Scientist: The target is a bacterial HicA-family toxin: MPKIPQIKPRDVEKVLLKEGFVDRTTKSSHVVFVHKDGRRTVVPVHNKPVSTGTLRAILRQAKISVEDFLEEV

The starting nanobody is: QVQLQESGGGLVQPGGSLRLSCAASGSTDNIDLMGWYRQDPGKGRELVALILSSGSTLYAGSVKGRFTISRDNAKNTVYLEMSSLKPEDTAVYYCNAAEISEDLEITDFWGQGTQVTVSS

Computed backbone of the complex, before any changes:
Amino acid sequence: MPKIPQIKPRDVEKVLLKEGFVDRTTKSSHVVFVHKDGRRTVVPVHNKPVSTGTLRAILRQAKISVEDFLEEV
Amino acid sequence: QVQLQESGGGLVQPGGSLRLSCAASGSTDNIDLMGWYRQDPGKGRELVALILSSGSTLYAGSVKGRFTISRDNAKNTVYLEMSSLKPEDTAVYYCNAAEISEDLEITDFWGQGTQVTVSS
């Protein structure tokens, strides 16, 4: 199982933008990312590392593998 | 627990206009975003327009300037005003509603779709 470094929301947002998602702020607590092919995910708004569970939920909803994510971060 | 009913599809000539409606009923208090997606035969669904509970909107590049999404919160209804329609806009249009949990999980609700055909 690959080690997952301390990933902040900003790191996740950068990868999502590289993957073609565009962002929209809906609430102070999170940002929605949307892709033209219908994929959507949500990223929290804070400067702390995301939990492994949160990261996995974000990536699962974006349909991005952890391996692909780590190559782009 | 959210039901979506679409209406307004049909056949229209190029350059024409249509207004799609999507009424949400059921447990609607927690809907964070609503929108329209479309699907060509043999392809996946693509985003057309999105409206968030904040009122913020997002449009696919191919429809920006021609389509307008709006929401009537009193009726829990979302509209898509389509103008300057082109043959490439021909598709089944699906209404979507989504809820976002505290754990950042997205739960989607979909309508059954309404056909829009742009042909001379």

Where do they meet?

Colleague: The structures and binding outcomes here are all computed, not measured. Numbering runs sequentially along each chain, without an antibody scheme. The site covers target strands bearing Val22, Arg24, His30, Val32, Val34, Arg40 and Val42, nearby loops, and a helix bearing Arg60 and Gln61. The binder's CDR2 lies by target Arg24, while CDR3 reaches from Arg40 to the helix. Binder Asp32, Glu105 and Asp108 form salt bridges with target Lys27, Arg60 and Arg40, respectively.

Scientist: For the first round, would ordering Leu50Asn/Ser56Ala/Ile106Asn give me a better binder?

Colleague: No, a far worse one is predicted, with no reliable pose. Binder positions 50 and 56 only graze the target, but Ile106 in CDR3 rests against target Arg40, Thr41, Val42 and Gln61. Putting a polar amide in that packed spot is the likeliest problem, though the substitutions aren't separated. The start remains the working design.

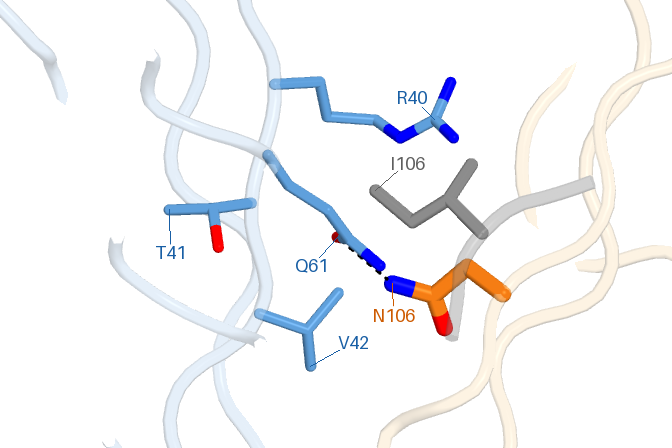
Ile106Asn beside target Arg40, Thr41, Val42 and Gln61, with the old side chain gray, the new one orange and target residues blue. The close-ups each come from a single predicted structure, whose polar contacts are dashed; the text goes by what most predictions agree on, which may be fewer bonds.

Scientist: What does Ser56Lys/Leu58Tyr/Glu105Asn do to affinity?

Colleague: It sharply reduces predicted affinity, and no dependable pose emerges. Binder Glu105 gives up the charge that pairs with target Arg60, while Lys56 brings a positive charge near target Arg24. Both plausibly hurt on this basic surface. Tyrosine also replaces a leucine touching target Val22, Arg24 and Val34, with unknown effect.

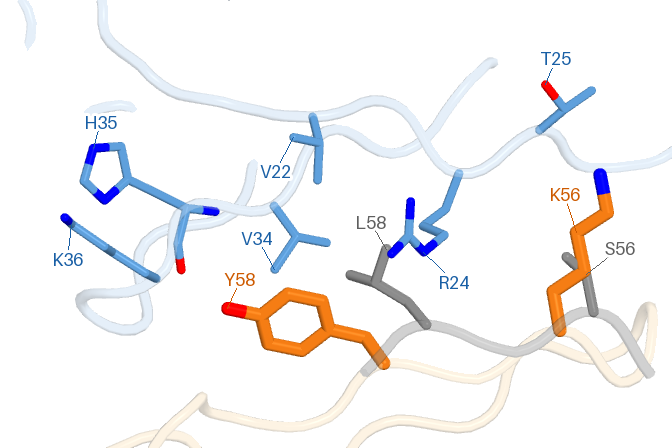
Leu58Tyr and Ser56Lys near target Val22, Arg24, Val34 and Lys36.

Scientist: Is it true that Asp32Asn/Ala98His/Leu104Glu binds more poorly than the working design?

Colleague: Yes, much more poorly in the prediction, which again finds no trustworthy pose. Binder Leu104 ordinarily covers target His30, Val42 and Pro44, where a carboxylate would probably be costly to bury. Asn32 also lacks the charge for target Lys27, and His98 adds bulk near target Arg40.

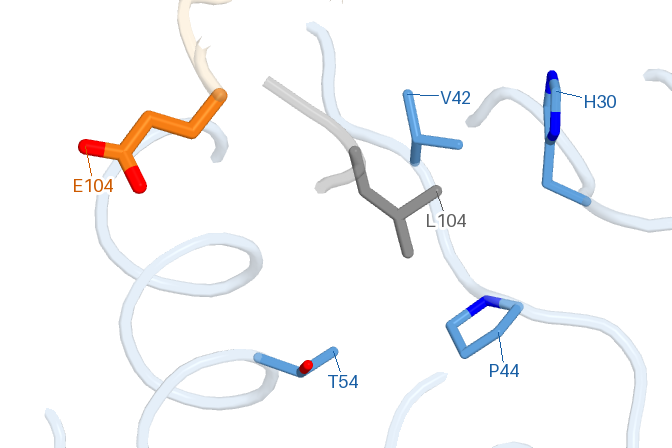
Leu104Glu laid onto the earlier design's pose, with target His30, Val42, Pro44 and Thr54.

Scientist: True or false: Leu50Ile/Ser56Gly/Ile100Thr makes it a weaker binder.

Colleague: True, it is predicted to be weaker. Binder Ile50 gains packing on target Val34, but Gly56 loses serine's faint contact with target Arg24. In CDR3, Thr100 still meets target His30 and Val42. Being smaller and more polar than isoleucine, it may cover them less well.

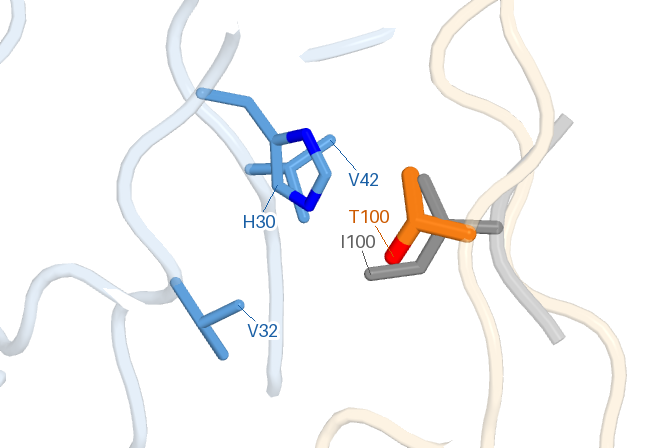
Ile100Thr with target His30, Val32 and Val42.

Scientist: Does Ser53Ala/Ser54Met/Leu104Phe impair binding?

Colleague: No, predicted binding is left about intact, though without a gain the working design stays. Binder Phe104 keeps target His30 and Pro44, trades Val42 for Thr54, and preserves the backbone hydrogen bond to Gln61. That suggests room for another hydrophobic shape. Binder positions 53 and 54 have little or no contact either way.

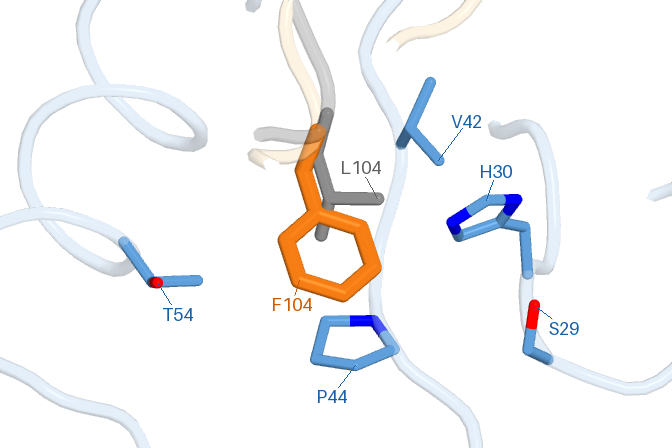
Leu104Phe among target His30, Val42, Pro44 and Thr54.

Scientist: True or false: with Leu33Ile/Leu50Ala/Ser56Thr, it no longer binds as well.

Colleague: True, it is expected to bind less well. In CDR1, Ile33 keeps target Val32 and adds Arg40, while Thr56 skims target Arg24 as serine does. Ala50 loses leucine's light touch on target Val34. Shortening it may leave a gap, but such modest changes don't clearly explain the decline.

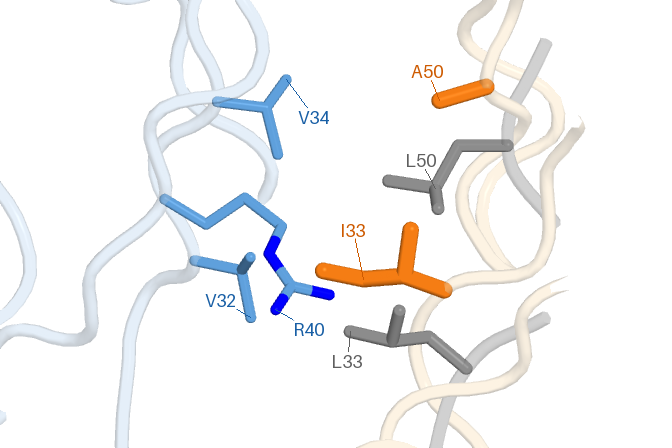
Leu33Ile and Leu50Ala with target Val32, Val34 and Arg40.

Scientist: Would ordering Leu33Phe/Ser53Ile/Leu58Thr give me a better binder?

Colleague: Yes, a better one is predicted, and it becomes the working design. Binder Phe33 packs against target Arg40 where leucine meets Val32, and an aromatic ring can lie favorably along an arginine. Ile53 has no consistent contact, and Thr58 keeps target Val34 while losing Val22 and Arg24. Phe33 is a plausible source of the gain, but it isn't tested alone.

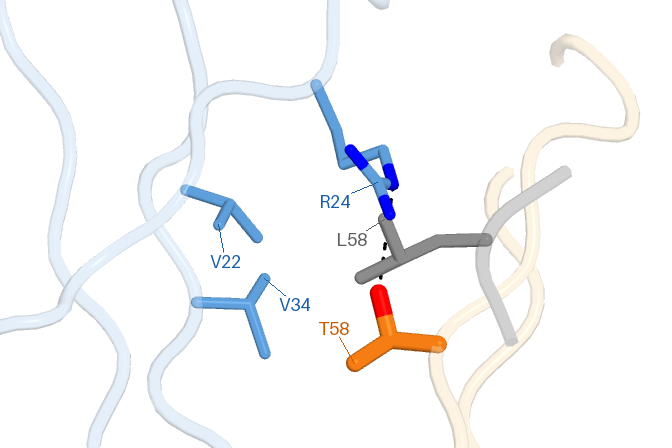
Leu58Thr with target Val22, Arg24 and Val34.

Scientist: What does Leu52Arg/Ser56Ala/Thr58Val do to affinity?

Colleague: It greatly reduces computed affinity. In CDR2, Leu52 nestles against target Arg24, Thr26 and Val32. Arginine there makes hydrogen bonds to Thr26 and the Arg24 backbone, but places a positive charge beside a basic residue, which may outweigh them. Ala56 loosens its contact with target Arg24 while Val58 gains one. Elsewhere, the salt bridge to target Lys27 and a hydrogen bond to target Thr25 disappear.

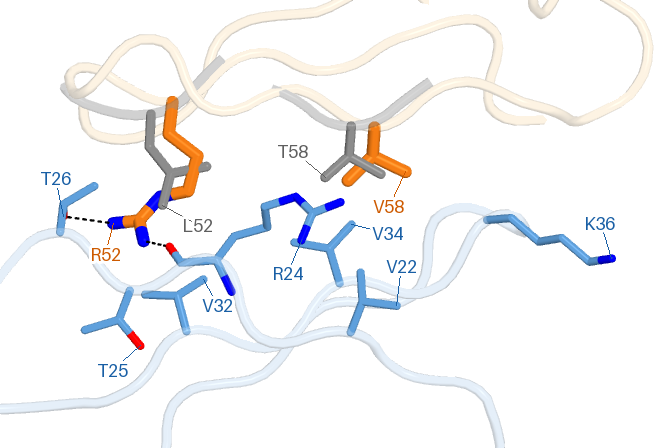
Leu52Arg and Thr58Val near target Arg24, Thr26, Val32 and Val34.

Scientist: Am I right that Ser56Thr/Ile100Tyr/Leu104Ile binds more poorly than the working design?

Colleague: Yes, far more poorly, as modelled. Binder Tyr100 actually touches more, adding target Lys27, Val32 and a hydrogen bond to Thr26, and Thr56 keeps target Arg24. But Ile104 leaves target His30 and Pro44, sitting against Val42 and Ile58. Isoleucine branches closer to the backbone than leucine and may fit badly here, or the tyrosine may crowd the loop.

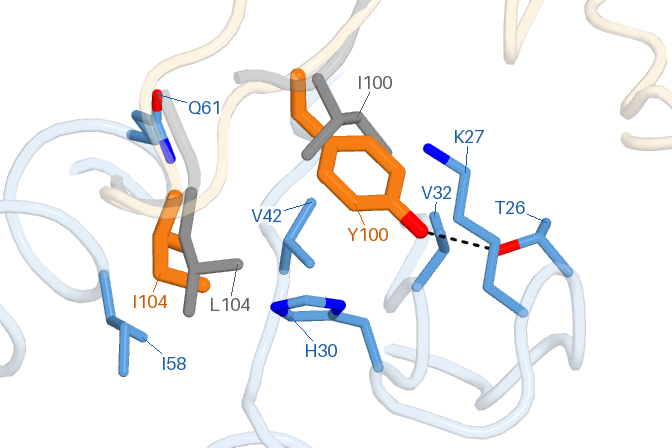
Leu104Ile and Ile100Tyr with target Thr26, Lys27, His30, Val42 and Ile58.

Scientist: True or false: Ile31Phe/Thr58Phe/Ile100Val weakens the binder.

Colleague: True, predicted binding weakens. Binder position 31 stays off the target, while Phe58 extends beyond target Val34 to Val22 and Lys36. Val100 retains target His30 and Val42, but binder Ile106 loses Val42 and framework Leu47 loses target Lys36. As with threonine, a smaller residue at 100 may loosen CDR3 packing.

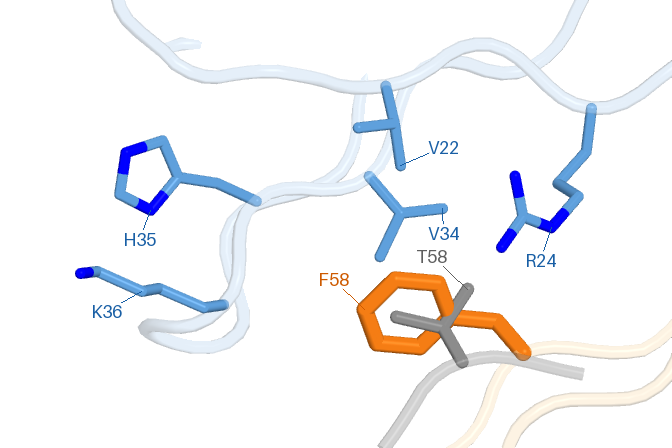
Thr58Phe with target Val22, Val34 and Lys36.

Scientist: Does Leu50Tyr/Leu52Trp/Glu105Tyr impair binding?

Colleague: Yes, severely, according to the prediction. Binder Tyr105 rests on target Ala57, giving up the salt bridge to Arg60. Tyr50 adds a hydrogen bond to target Arg40, and Trp52 swaps target Thr26 for Val34, but binder Leu47, Ser54 and Thr58 all lose contacts. The large rings may displace their neighbors, compounding the lost charge pair.

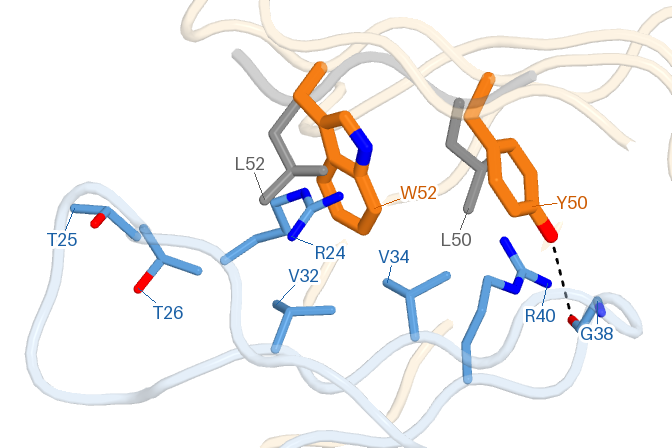
Leu52Trp and Leu50Tyr near target Arg24, Thr26, Val32, Val34 and Arg40.

Scientist: True or false: with Leu104Ile/Ile106Ser/Asp108Thr, it no longer matches the working design.

Colleague: True, predicted binding is much worse, with no credible pose. Binder Ser106 offers little of isoleucine's nonpolar surface to target Val42 and its neighbors, and Thr108 cannot form the salt bridge to target Arg40. Ile104 is already suspect. With these CDR3 contacts altered together, the blame can't be divided.

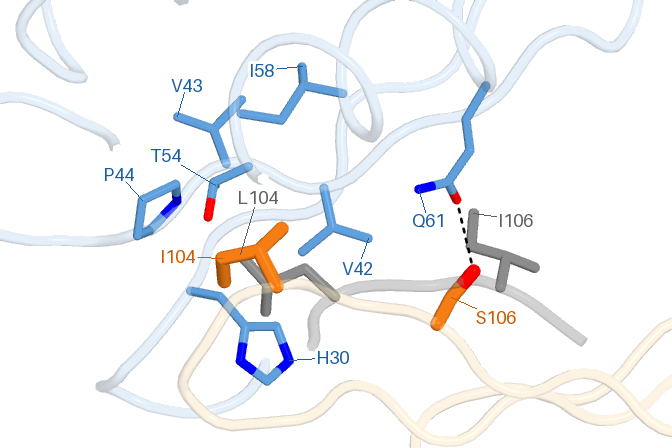
Leu104Ile and Ile106Ser near target His30, Val42, Pro44 and Gln61.

Scientist: Would ordering Ser56Asp/Thr58Phe/Ala98Gly give me a better binder?

Colleague: Yes, it is predicted to be better, and all three carry forward. Binder Asp56 keeps serine's packing on target Arg24, adds a complementary charge and hydrogen-bonds to the target Thr25 backbone. Phe58 spreads from target Val34 onto Val22, His35 and Lys36, while Gly98 gives up a marginal contact with target Arg40. Phe58 also appears in an earlier, weaker variant, so its companions evidently matter.

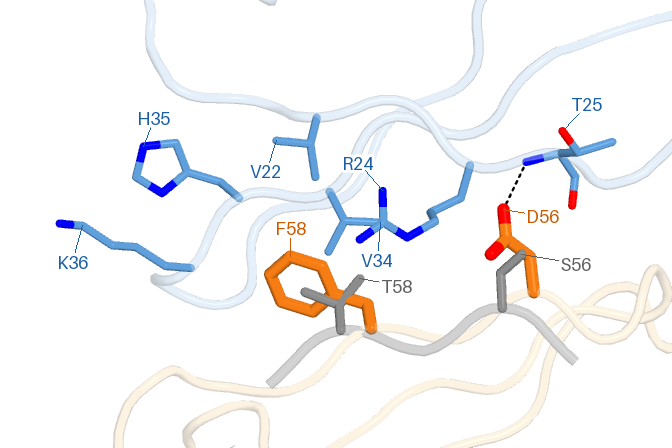
Thr58Phe and Ser56Asp with target Val22, Arg24, Thr25, Val34, His35 and Lys36.

Scientist: What does Ile53Thr/Ile100Thr/Leu104Arg do to affinity?

Colleague: Predicted affinity falls steeply, and the pose becomes uncertain. Binder Ile53 by now packs on target Thr26, while Ile100 and Leu104 share target His30 and Val42. All three turn polar or charged. Arg104 echoes the glutamate result, suggesting that this patch disfavors either charge, although neither is tested alone.

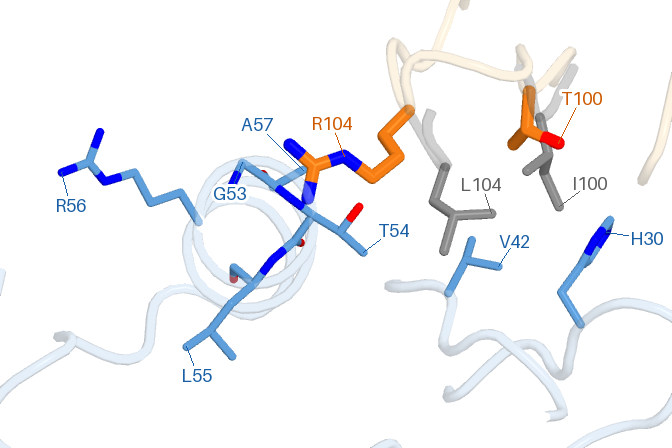
Leu104Arg and Ile100Thr laid onto the earlier design's pose, near target His30, Val42, Thr54 and Ala57.

Scientist: Is it true that Asp32Trp/Asp56Gln/Phe58Trp binds more poorly than the working design?

Colleague: Yes, the prediction is for poorer binding. Binder Trp32 exchanges the salt bridge to target Lys27 for packing on Thr26, Lys27 and His30. Gln56 keeps the hydrogen bond to target Thr25 but carries no charge, and Trp58 loses target Val22 and His35. Removing negative charges beside basic residues probably contributes.

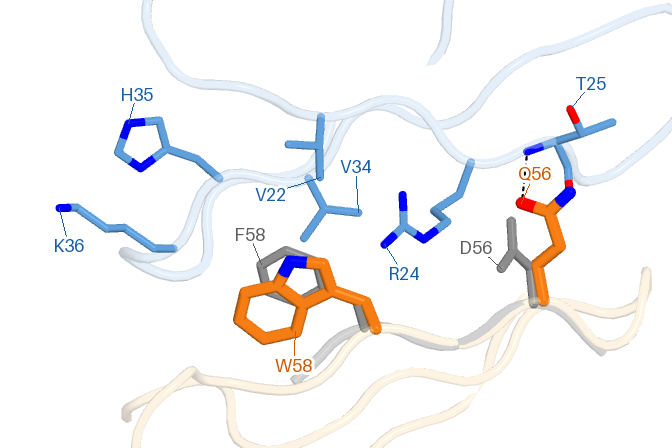
Phe58Trp and Asp56Gln near target Val22, Arg24, Thr25, Val34 and Lys36.

Scientist: True or false: Thr28Ile/Met34Leu/Glu99Leu makes it a weaker binder.

Colleague: False, it is predicted to be stronger and becomes the working design. None of these CDR1 and CDR3 positions steadily touches the target, before or after. Elsewhere, binder Phe33 gains target Val32 and Phe58 gains target Arg24, while binder Tyr37 and Ser54 lose hydrogen bonds. The loops may settle differently, but the contacts don't establish why it improves.

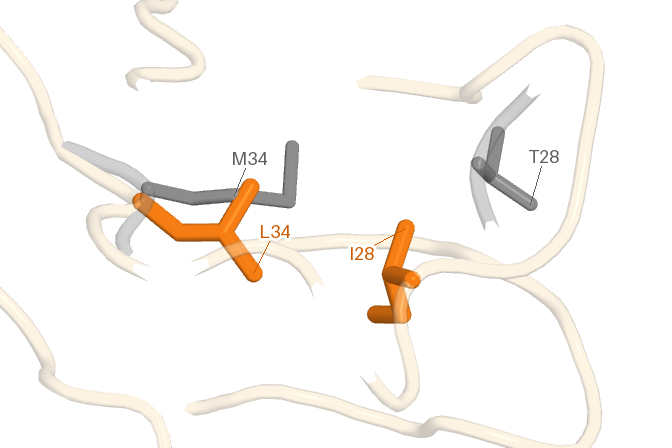
Thr28Ile and Met34Leu, with the old binder laid onto the new pose and no target residue close enough to draw.

Scientist: Does Asn30Asp/Glu102Asp/Thr107Glu impair binding?

Colleague: No, computed binding is about the same, so the working design stands. Binder position 30 only brushes target Lys27 in either form, and positions 102 and 107 make no lasting contact. Extra negative charge seems to bring little without a close partner.

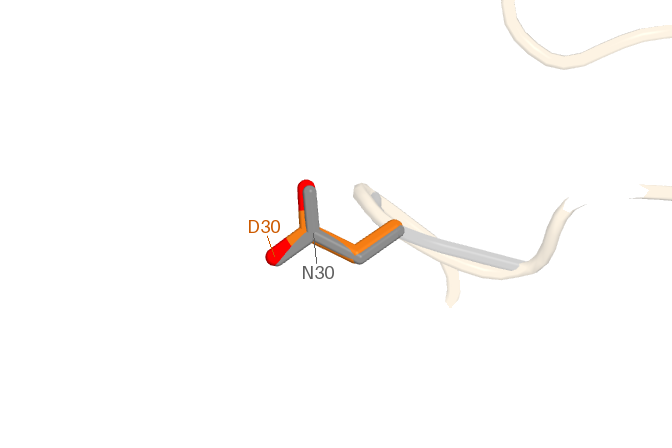
Asn30Asp, with no target residue near enough to be drawn.

Scientist: Which design is best overall?

Colleague: The one carrying Thr28Ile/Leu33Phe/Met34Leu/Ser53Ile/Ser56Asp/Leu58Phe/Ala98Gly/Glu99Leu. It is predicted to bind far better than the start, with a confidently modelled interface in which binder Asp56 forms a salt bridge with target Arg24.

Its sequence is: QVQLQESGGGLVQPGGSLRLSCAASGSIDNIDFLGWYRQDPGKGRELVALILISGDTFYAGSVKGRFTISRDNAKNTVYLEMSSLKPEDTAVYYCNAGLISEDLEITDFWGQGTQVTVSS

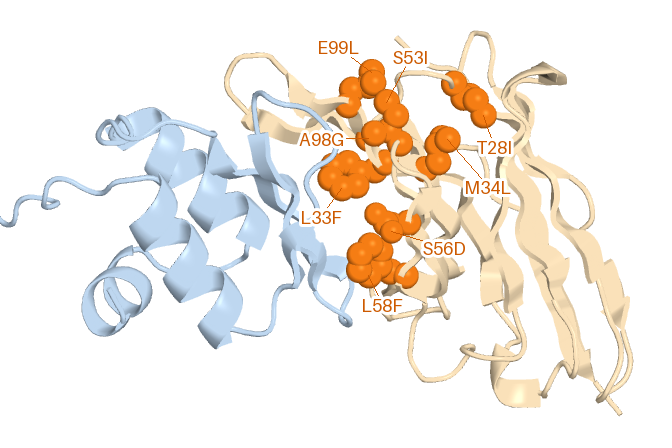
The final complex, with the target pale blue, the binder pale orange and side chains that differ from the start as orange spheres.

Scientist: So what does this target want from a binder?

Colleague: The predictions favor hydrophobic packing with well-placed acids around it, though every position is judged from grouped substitutions. In the binder's CDR3, they favor isoleucine at 100 and 106 over target Val42, and leucine or phenylalanine at 104 by target Pro44, with backbone hydrogen bonds from 104 and 106 to target Gln61. Binder Phe33, Leu50, Leu52 and Phe58 cover the strand face around target Val32 and Val34. Acids at binder 32, 56, 105 and 108 pair with target Lys27, Arg24, Arg60 and Arg40, respectively.

The predictions disfavor removing those acids, adding positive charge near target Arg24, enlarging binder 50 and 52 together, and putting polar or charged side chains at 100, 104 or 106. Even conservative swaps, such as valine at 100 or isoleucine at 104, appear only in variants predicted to be weaker.